The target is an acylphosphatase from Hyphomicrobiales: MTDNATKTTFRFSGRLSPQSFRALAENRAARLALQIDILTLDERAAEIRVHGPEALIGAFEMALSLGPYDCMILDIATSPA

The starting binder is an antibody Fv: VH: EVQLVQSGAEVKKPGSSVKVSCKASGGILSSYLYSWVRQAPGQGLEWMGVILPIRGLTNYAQKFQGRVTITADESTSTAYMELSSLRSEDTAVYYCARDDPSSGSGAALIYWGQGTLVTVSS VL: NFMLTQPHSVSESPGKTVTISCTRSSGSITYDYVQWYQQRPGSAPTTVIYDDDERPSGVPDRFSGSIDSSSNSASLTISGLKTEDEADYYCQSLDLLGIVIVFGGGTKLTVL

Computed backbone of the complex, before any changes:
Amino acid sequence: MTDNATKTTFRFSGRLSPQSFRALAENRAARLALQIDILTLDERAAEIRVHGPEALIGAFEMALSLGPYDCMILDIATSPA
Amino acid sequence: EVQLVQSGAEVKKPGSSVKVSCKASGGILSSYLYSWVRQAPGQGLEWMGVILPIRGLTNYAQKFQGRVTITADESTSTAYMELSSLRSEDTAVYYCARDDPSSGSGAALIYWGQGTLVTVSS
Amino acid sequence: NFMLTQPHSVSESPGKTVTISCTRSSGSITYDYVQWYQQRPGSAPTTVIYDDDERPSGVPDRFSGSIDSSSNSASLTISGLKTEDEADYYCQSLDLLGIVIVFGGGTKLTVL
């Protein structure tokens, strides 16, 4: 089975702690061996472009949606790179 | 510190339902995952399902899909697990568990309730 | 979903060191953190390790956790064994693809 590498841009919206959210995103990307670009990040939203196997990109989205606890994720929008 | 206090032991007939409650001392914090785990006599821990109240997210182990409902009520600081169509093999201790802000995991079960014994007898 | 496999039982003498393994069947053990729980007979589980190698307050430093990527496993190590360490131990991780919490089958530790 051949893994399909792709690029996906997520927009996580809500109430964010930027330092905490960046740390989580970078940690999860490293653990999943994904490449990410944090395009924008402030107290209301983060836009993150993710490159790698589609299944692991899905795991990245889920991991960020569950935390960190000083962030409130209210909506996640997804687009092709 | 958080305390999770569960409702008392229950004896149920096959085919009936049970609803176990789990009251959180610091309130139901809608951004935390709350999990339900059971343990049949002499057996290991078996995850049943989870709720993340802020996202309205629930997910259940496939074995329990269609029989389990997990809810949370912030006004009473209480999470619930309801299991329907009970069978004798559902006899177990049922635990609620919650994550903690100090963990980087989305689902570390740092706090555990005391357990609720549900006995299903024919 | 993946499985976490633990030995059924381990035993060791007081004062010695024991290691309990937890091997992940598919996907990398590093994809999410591993937790370890201790359960004494008749009691609820308690957390002894979270986030691979962190100890909650009150857990003695003779409890340690580690990850071995090459064997795709996590380990709980208990040094200076005491009779009070006799318990069941469970590893746990999260399958992020479905928000499924996965427990190992449990290991009974006997301190002889």

HC and LC denote the binder's heavy and light chains, each numbered sequentially rather than by an antibody scheme. All structures and outcomes here are computed, and none has been checked by experiment.

The site on the target is largely helical. Target L32, L56, A59, M62, A63 and L66 offer a hydrophobic surface, target N27, R28 and R31 form a polar, positively charged patch, and target Y69 and M72 lie in a loop. Each variant is made from the template, meaning the best design so far, and compared with it.

## Variant 1: HC G106Y

Gain, loss or no change from HC G106Y in CDR-H3?

Essentially no change is predicted. The glycine only grazes target R28 and L66, whereas the tyrosine lies against target A63, L66 and G67 and hydrogen-bonds to the A63 backbone. However, HC R55 loses its hydrogen bond to target S65, which may offset the new contacts. The template stays as it is.

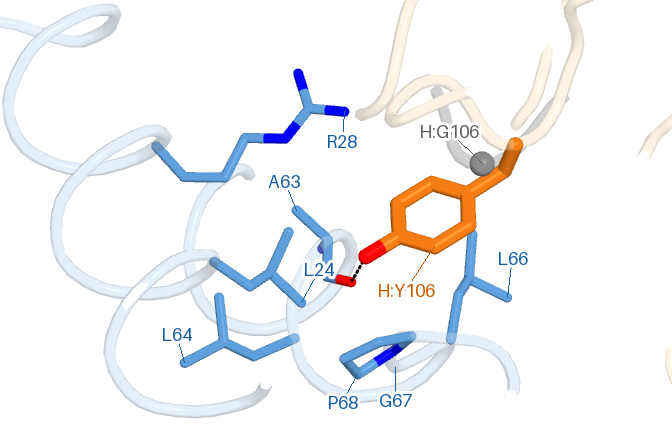
HC G106Y, with the old residue in gray, the new one in orange, and target residues including R28, A63, L66 and G67 in blue. These views use one predicted model apiece and draw its polar contacts as dashes; a bond that most other predictions lack is treated as absent in the text.

## Variant 2: HC L52N

What happens to binding if HC L52N is introduced in CDR-H2?

Predicted binding falls sharply, and the mutation is dropped. The leucine makes only slight contact with target S65 and L66, which hardly explains so large a loss. The variant cannot be placed reliably on the target, but one possibility is that the loop needs a hydrophobic residue here to hold its shape.

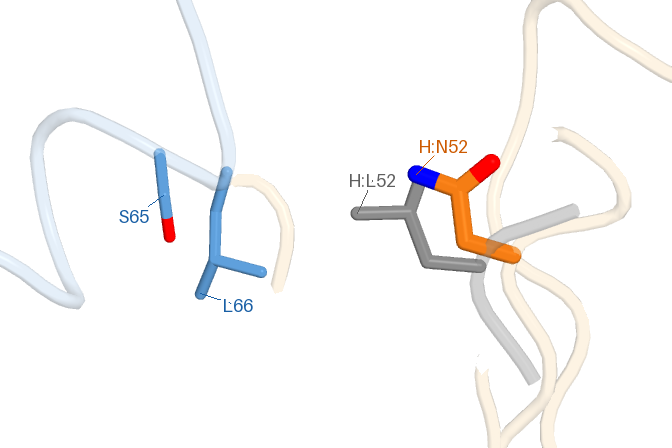
HC L52N, laid onto the template's pose, near target S65 and L66.

## Variant 3: LC L96Y

Does the binder gain or lose affinity with LC L96Y in CDR-L3?

It loses much of its predicted affinity, so leucine stays. That leucine nestles against target A59, M62 and A63, while the variant has no dependable binding pose. A bulky ring with a polar tip probably fits poorly on this nonpolar helix face.

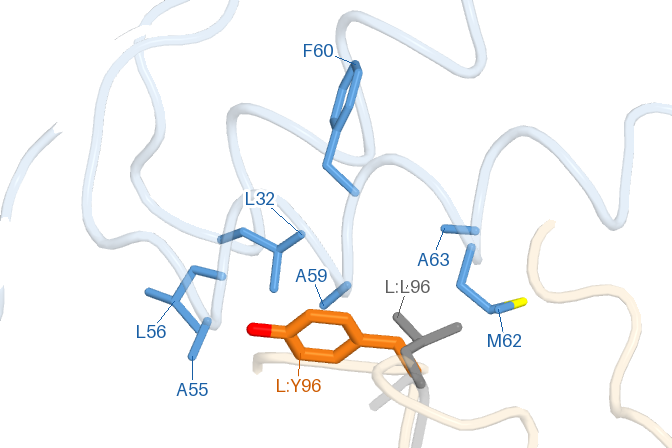
LC L96Y, overlaid on the template's pose, with target A59, M62 and A63.

## Variant 4: LC L94K and L96V

Do LC L94K and L96V, both in CDR-L3, make a stronger binder or a weaker one?

The prediction is a far weaker one, and neither is kept. In the template, LC L94 brushes target L66 and LC L96 covers target A59, M62 and A63; the variant's contacts are too uncertain to read. Lysine may bring charge too near a hydrophobic surface, and valine may lack leucine's reach, but their effects cannot be separated.

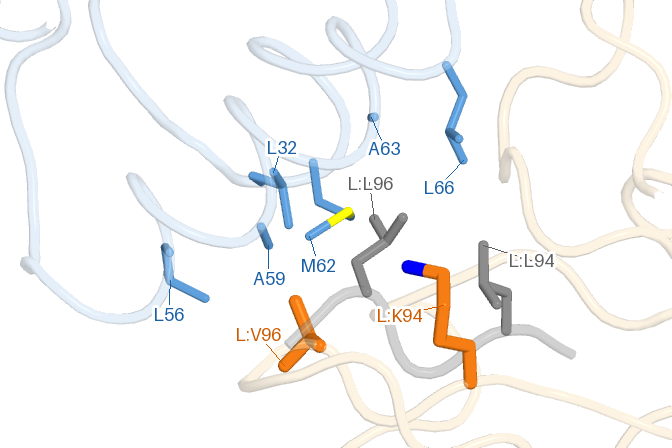
LC L94K and L96V, with target A59, M62, A63 and L66.

## Variant 5: HC G104S

Is HC G104S in CDR-H3 a gain, a loss or no change?

It is a predicted gain, and this variant becomes the template. Both residues make a backbone hydrogen bond to target R28, and HC Y32 loses its contact with target Y69, so the contacts do not explain the improvement. Serine is less flexible than glycine and may steady the loop.

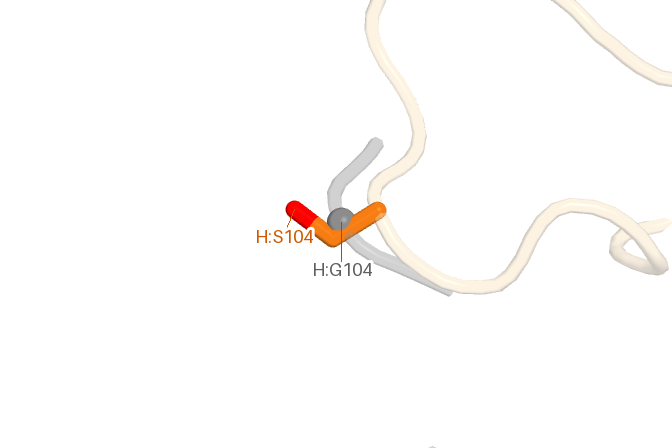
HC G104S, with no target residue near enough to be drawn.

## Variant 6: LC Y31W

Suppose LC Y31W goes into CDR-L1. What happens to binding?

Modelled binding stays about level, and the template keeps its tyrosine. Both rings rest on target L32 and L56, which suggests that either aromatic side chain covers these leucines adequately.

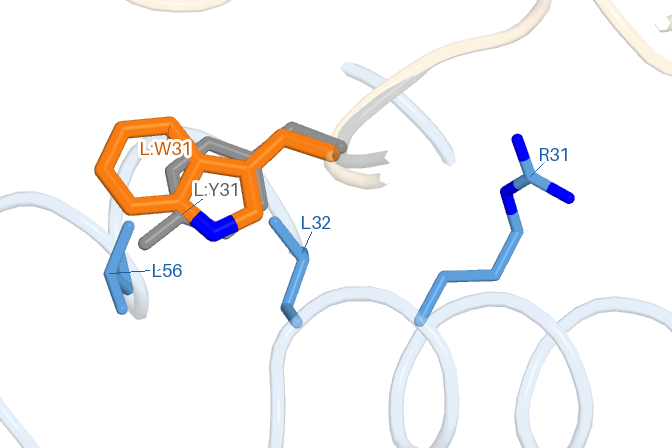
LC Y31W beside target R31, L32 and L56.

## Variant 7: HC L33A and LC P56A

Is affinity gained or lost when HC L33A in CDR-H1 is paired with LC P56A in CDR-L2?

Predicted affinity drops, and the pair is set aside. HC L33A removes a light touch on target L66, while LC position 56 has no lasting target contact before or after. HC R55 gains a hydrogen bond to the backbone of target S65, evidently without making up the loss. Reduced hydrophobic contact or altered loop support could be responsible, and neither mutation can be singled out.

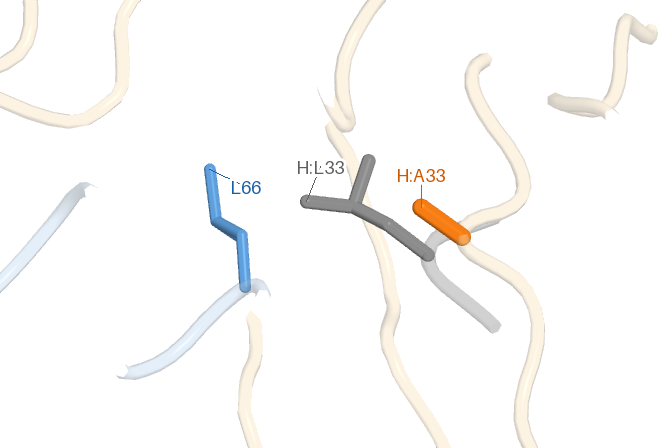
HC L33A near target L66.

## Variant 8: HC G106Y

On the present template, does HC G106Y give a stronger binder or a weaker one?

It is predicted to give a stronger one, which becomes the template. Where glycine merely skims target L66, tyrosine presses against target R28, A63 and L66 and hydrogen-bonds to the A63 backbone. This appears to outweigh two losses: HC I54's contact with target L74 and HC S105's backbone hydrogen bond to target R28.

The same mutation is neutral in variant 1, and the two templates differ only by HC G104S. The serine may help position the ring against target R28, illustrating how a mutation's value can depend on its neighbours.

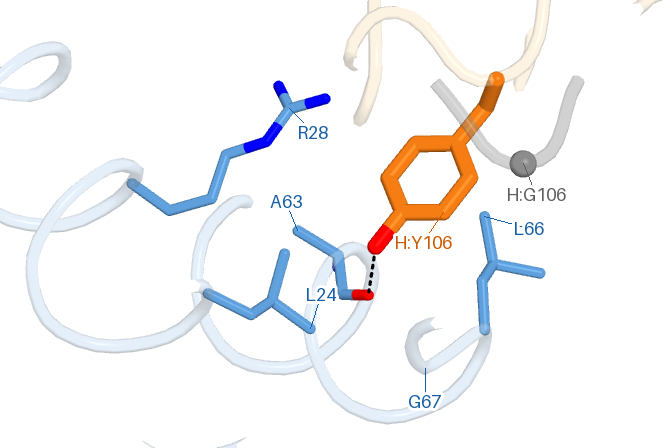
HC G106Y among target L24, R28, A63, L66 and G67.

## Variant 9: HC S31D and R55T

Gain, loss or no change from HC S31D in CDR-H1 together with HC R55T in CDR-H2?

A large loss is computed, and neither is carried forward. The long arginine hydrogen-bonds to the backbone of target S65, whereas the short threonine holds no stable contact. HC position 31 does not engage the target with either residue. Losing the arginine is the more visible explanation, though the added aspartate could contribute.

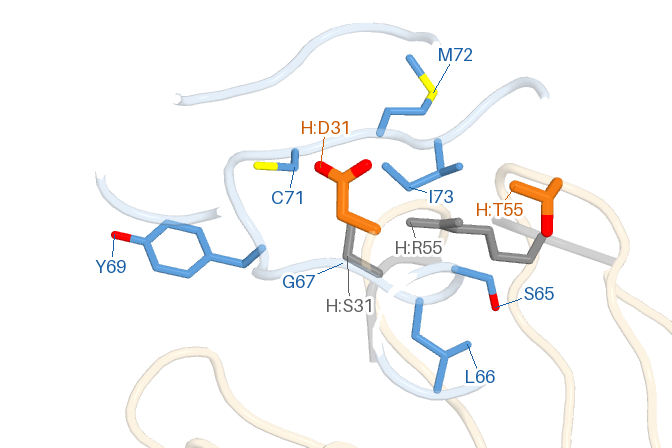
HC S31D and R55T, with target S65, L66, Y69, C71 and M72.

## Variant 10: LC Y31A

How does binding respond to LC Y31A in CDR-L1?

It is expected to decrease steeply, so tyrosine remains. Alanine removes the ring that covers target L32 and L56, and no trustworthy pose emerges. Since tryptophan is tolerated here, a large nonpolar surface seems to be what matters.

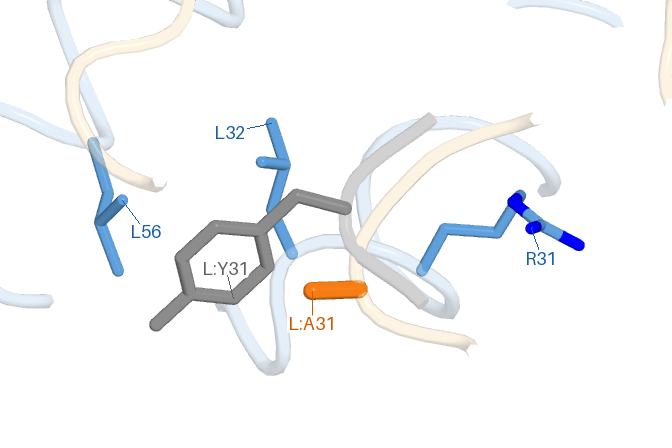
LC Y31A beside target R31, L32 and L56.

## Variant 11: HC Y106K

Does HC Y106K in CDR-H3 raise or lower affinity?

It greatly lowers predicted affinity and is not kept. Lysine still contacts target L66, but gives up the packing against target R28 and A63 and the hydrogen bond to the A63 backbone. A flexible chain probably cannot replace the flat ring, and its positive charge may be unwelcome near target R28.

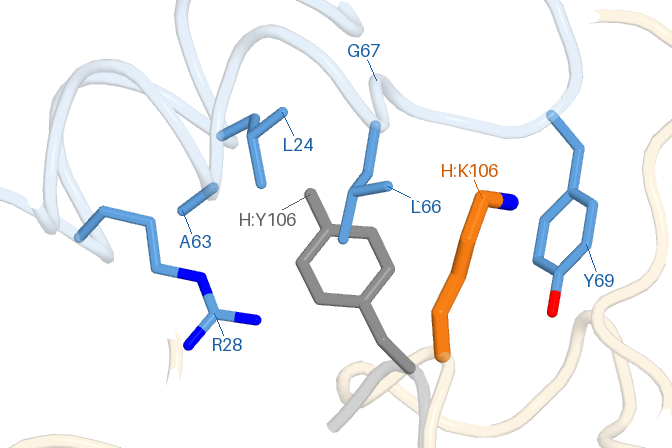
HC Y106K with target R28, A63, L66 and Y69.

## Variant 12: LC Y33S

Which better describes the variant with LC Y33S in CDR-L1, stronger or weaker?

Weaker is the prediction, and the template is unchanged. Tyrosine hydrogen-bonds to target N27 and leans on target R31, while serine scarcely reaches R31. The effect seems to spread to CDR-H3: HC S104 and Y106 lose their contacts with target R28, and HC Y106 trades its hydrogen bond to target A63 for bonds to the backbones of target L66 and G67.

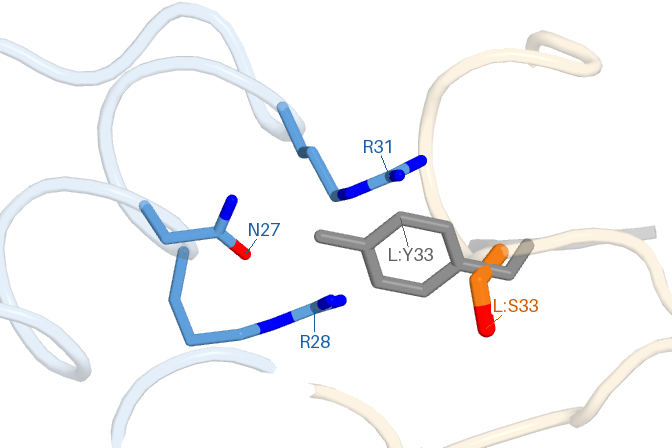
LC Y33S with target N27, R28 and R31.

## Variant 13: HC L52F and LC I99F

Do HC L52F in CDR-H2 and LC I99F in CDR-L3 bring a gain, a loss or no change?

They bring a predicted gain, and both enter the template. LC I99 contacts target M62, whereas LC F99 lies against target L66. HC F52 loses the leucine's faint contact with target L66, but nearby HC R55 gains hydrogen bonds to the backbones of target P68 and C71. One ring may improve hydrophobic packing while the other reshapes CDR-H2, though the credit belongs only to the pair.

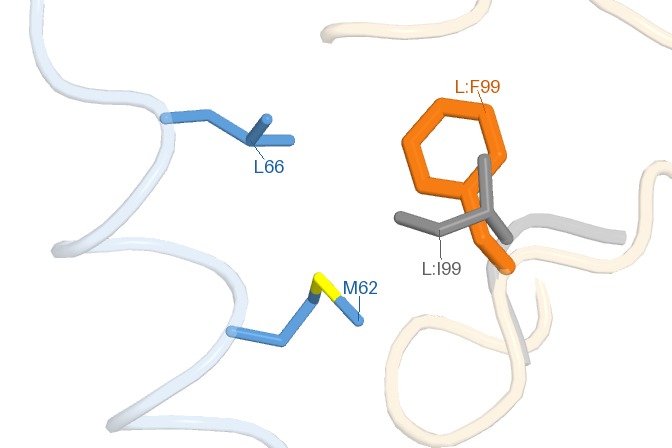
LC I99F with target M62 and L66.

## Variant 14: LC G98S

What happens to binding with LC G98S in CDR-L3?

Predicted binding barely moves, and glycine is retained. Neither residue makes a persistent target contact, so the small added side chain probably has little to act on.

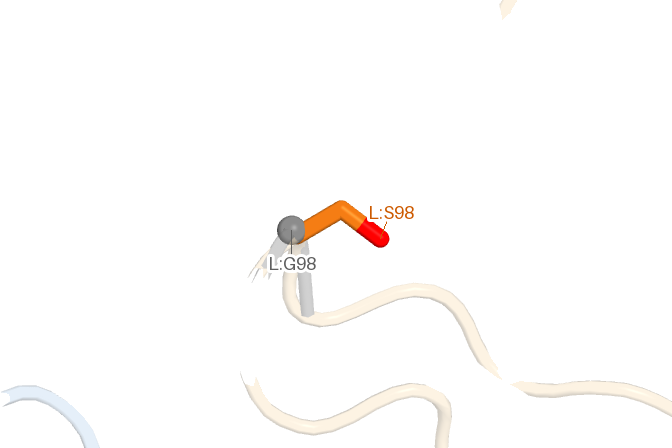
LC G98S, with no target residue close enough to show.

## Variant 15: LC T30N

Does the binder gain or lose affinity with LC T30N in CDR-L1?

Neither; modelled affinity is roughly conserved, and threonine stays. Both residues form a backbone hydrogen bond to target R31, an interaction that plausibly survives an exchange of small polar side chains.

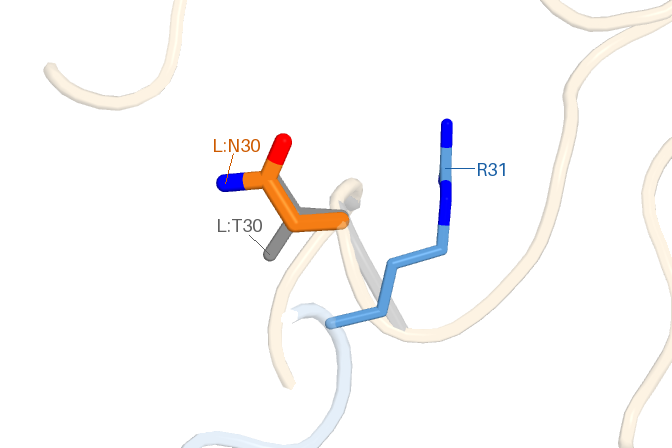
LC T30N next to target R31.

## Variant 16: LC T30W and L96N

Is the binder stronger or weaker with LC T30W in CDR-L1 and LC L96N in CDR-L3?

It is predicted to be far weaker, and both are discarded. The template has a backbone hydrogen bond from LC T30 to target R31 and seats LC L96 on target A59, M62 and A63, but the variant has no convincing pose. Polar asparagine on that hydrophobic patch is a likely cause, although the bulky tryptophan may also interfere.

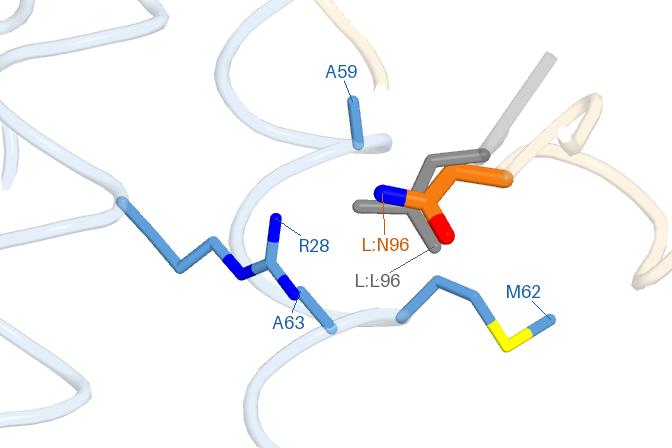
LC L96N with target R28, A59, M62 and A63.

## What this target wants

The best design is variant 13, which carries HC L52F, G104S and G106Y with LC I99F and is predicted to bind far better than the start.

Its sequence is: VH: EVQLVQSGAEVKKPGSSVKVSCKASGGILSSYLYSWVRQAPGQGLEWMGVIFPIRGLTNYAQKFQGRVTITADESTSTAYMELSSLRSEDTAVYYCARDDPSSSSYAALIYWGQGTLVTVSS VL: NFMLTQPHSVSESPGKTVTISCTRSSGSITYDYVQWYQQRPGSAPTTVIYDDDERPSGVPDRFSGSIDSSSNSASLTISGLKTEDEADYYCQSLDLLGFVIVFGGGTKLTVL

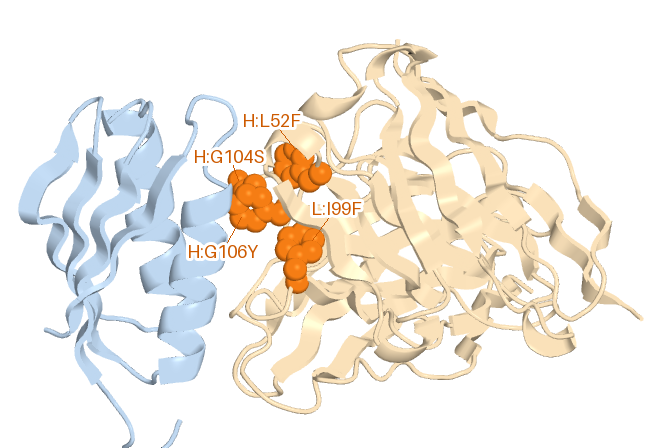
The final complex, with the target in pale blue, the binder in pale orange and the side chains that differ from the start as orange spheres.

On the target's hydrophobic surface, the predictions favor well-fitted nonpolar side chains: leucine at LC 96 against target A59, M62 and A63, and a large aromatic at LC 31 over target L32 and L56. They also favor tyrosine at HC 106, spanning target R28, A63 and L66, when serine occupies HC 104, and phenylalanines at HC 52 and LC 99 as a pair.

For the polar contacts, they favor keeping LC Y33 against target N27 and R31, and probably HC R55 for its reach to the target's loop backbone. LC D32 and D52 form salt bridges with target R28 and R31 respectively, though no variant tests them.

LC T30N, Y31W and G98S are tolerated without predicted benefit. The predictions argue against shrinking LC Y31 or Y33, placing lysine at HC 106 or asparagine at HC 52, and replacing LC L96.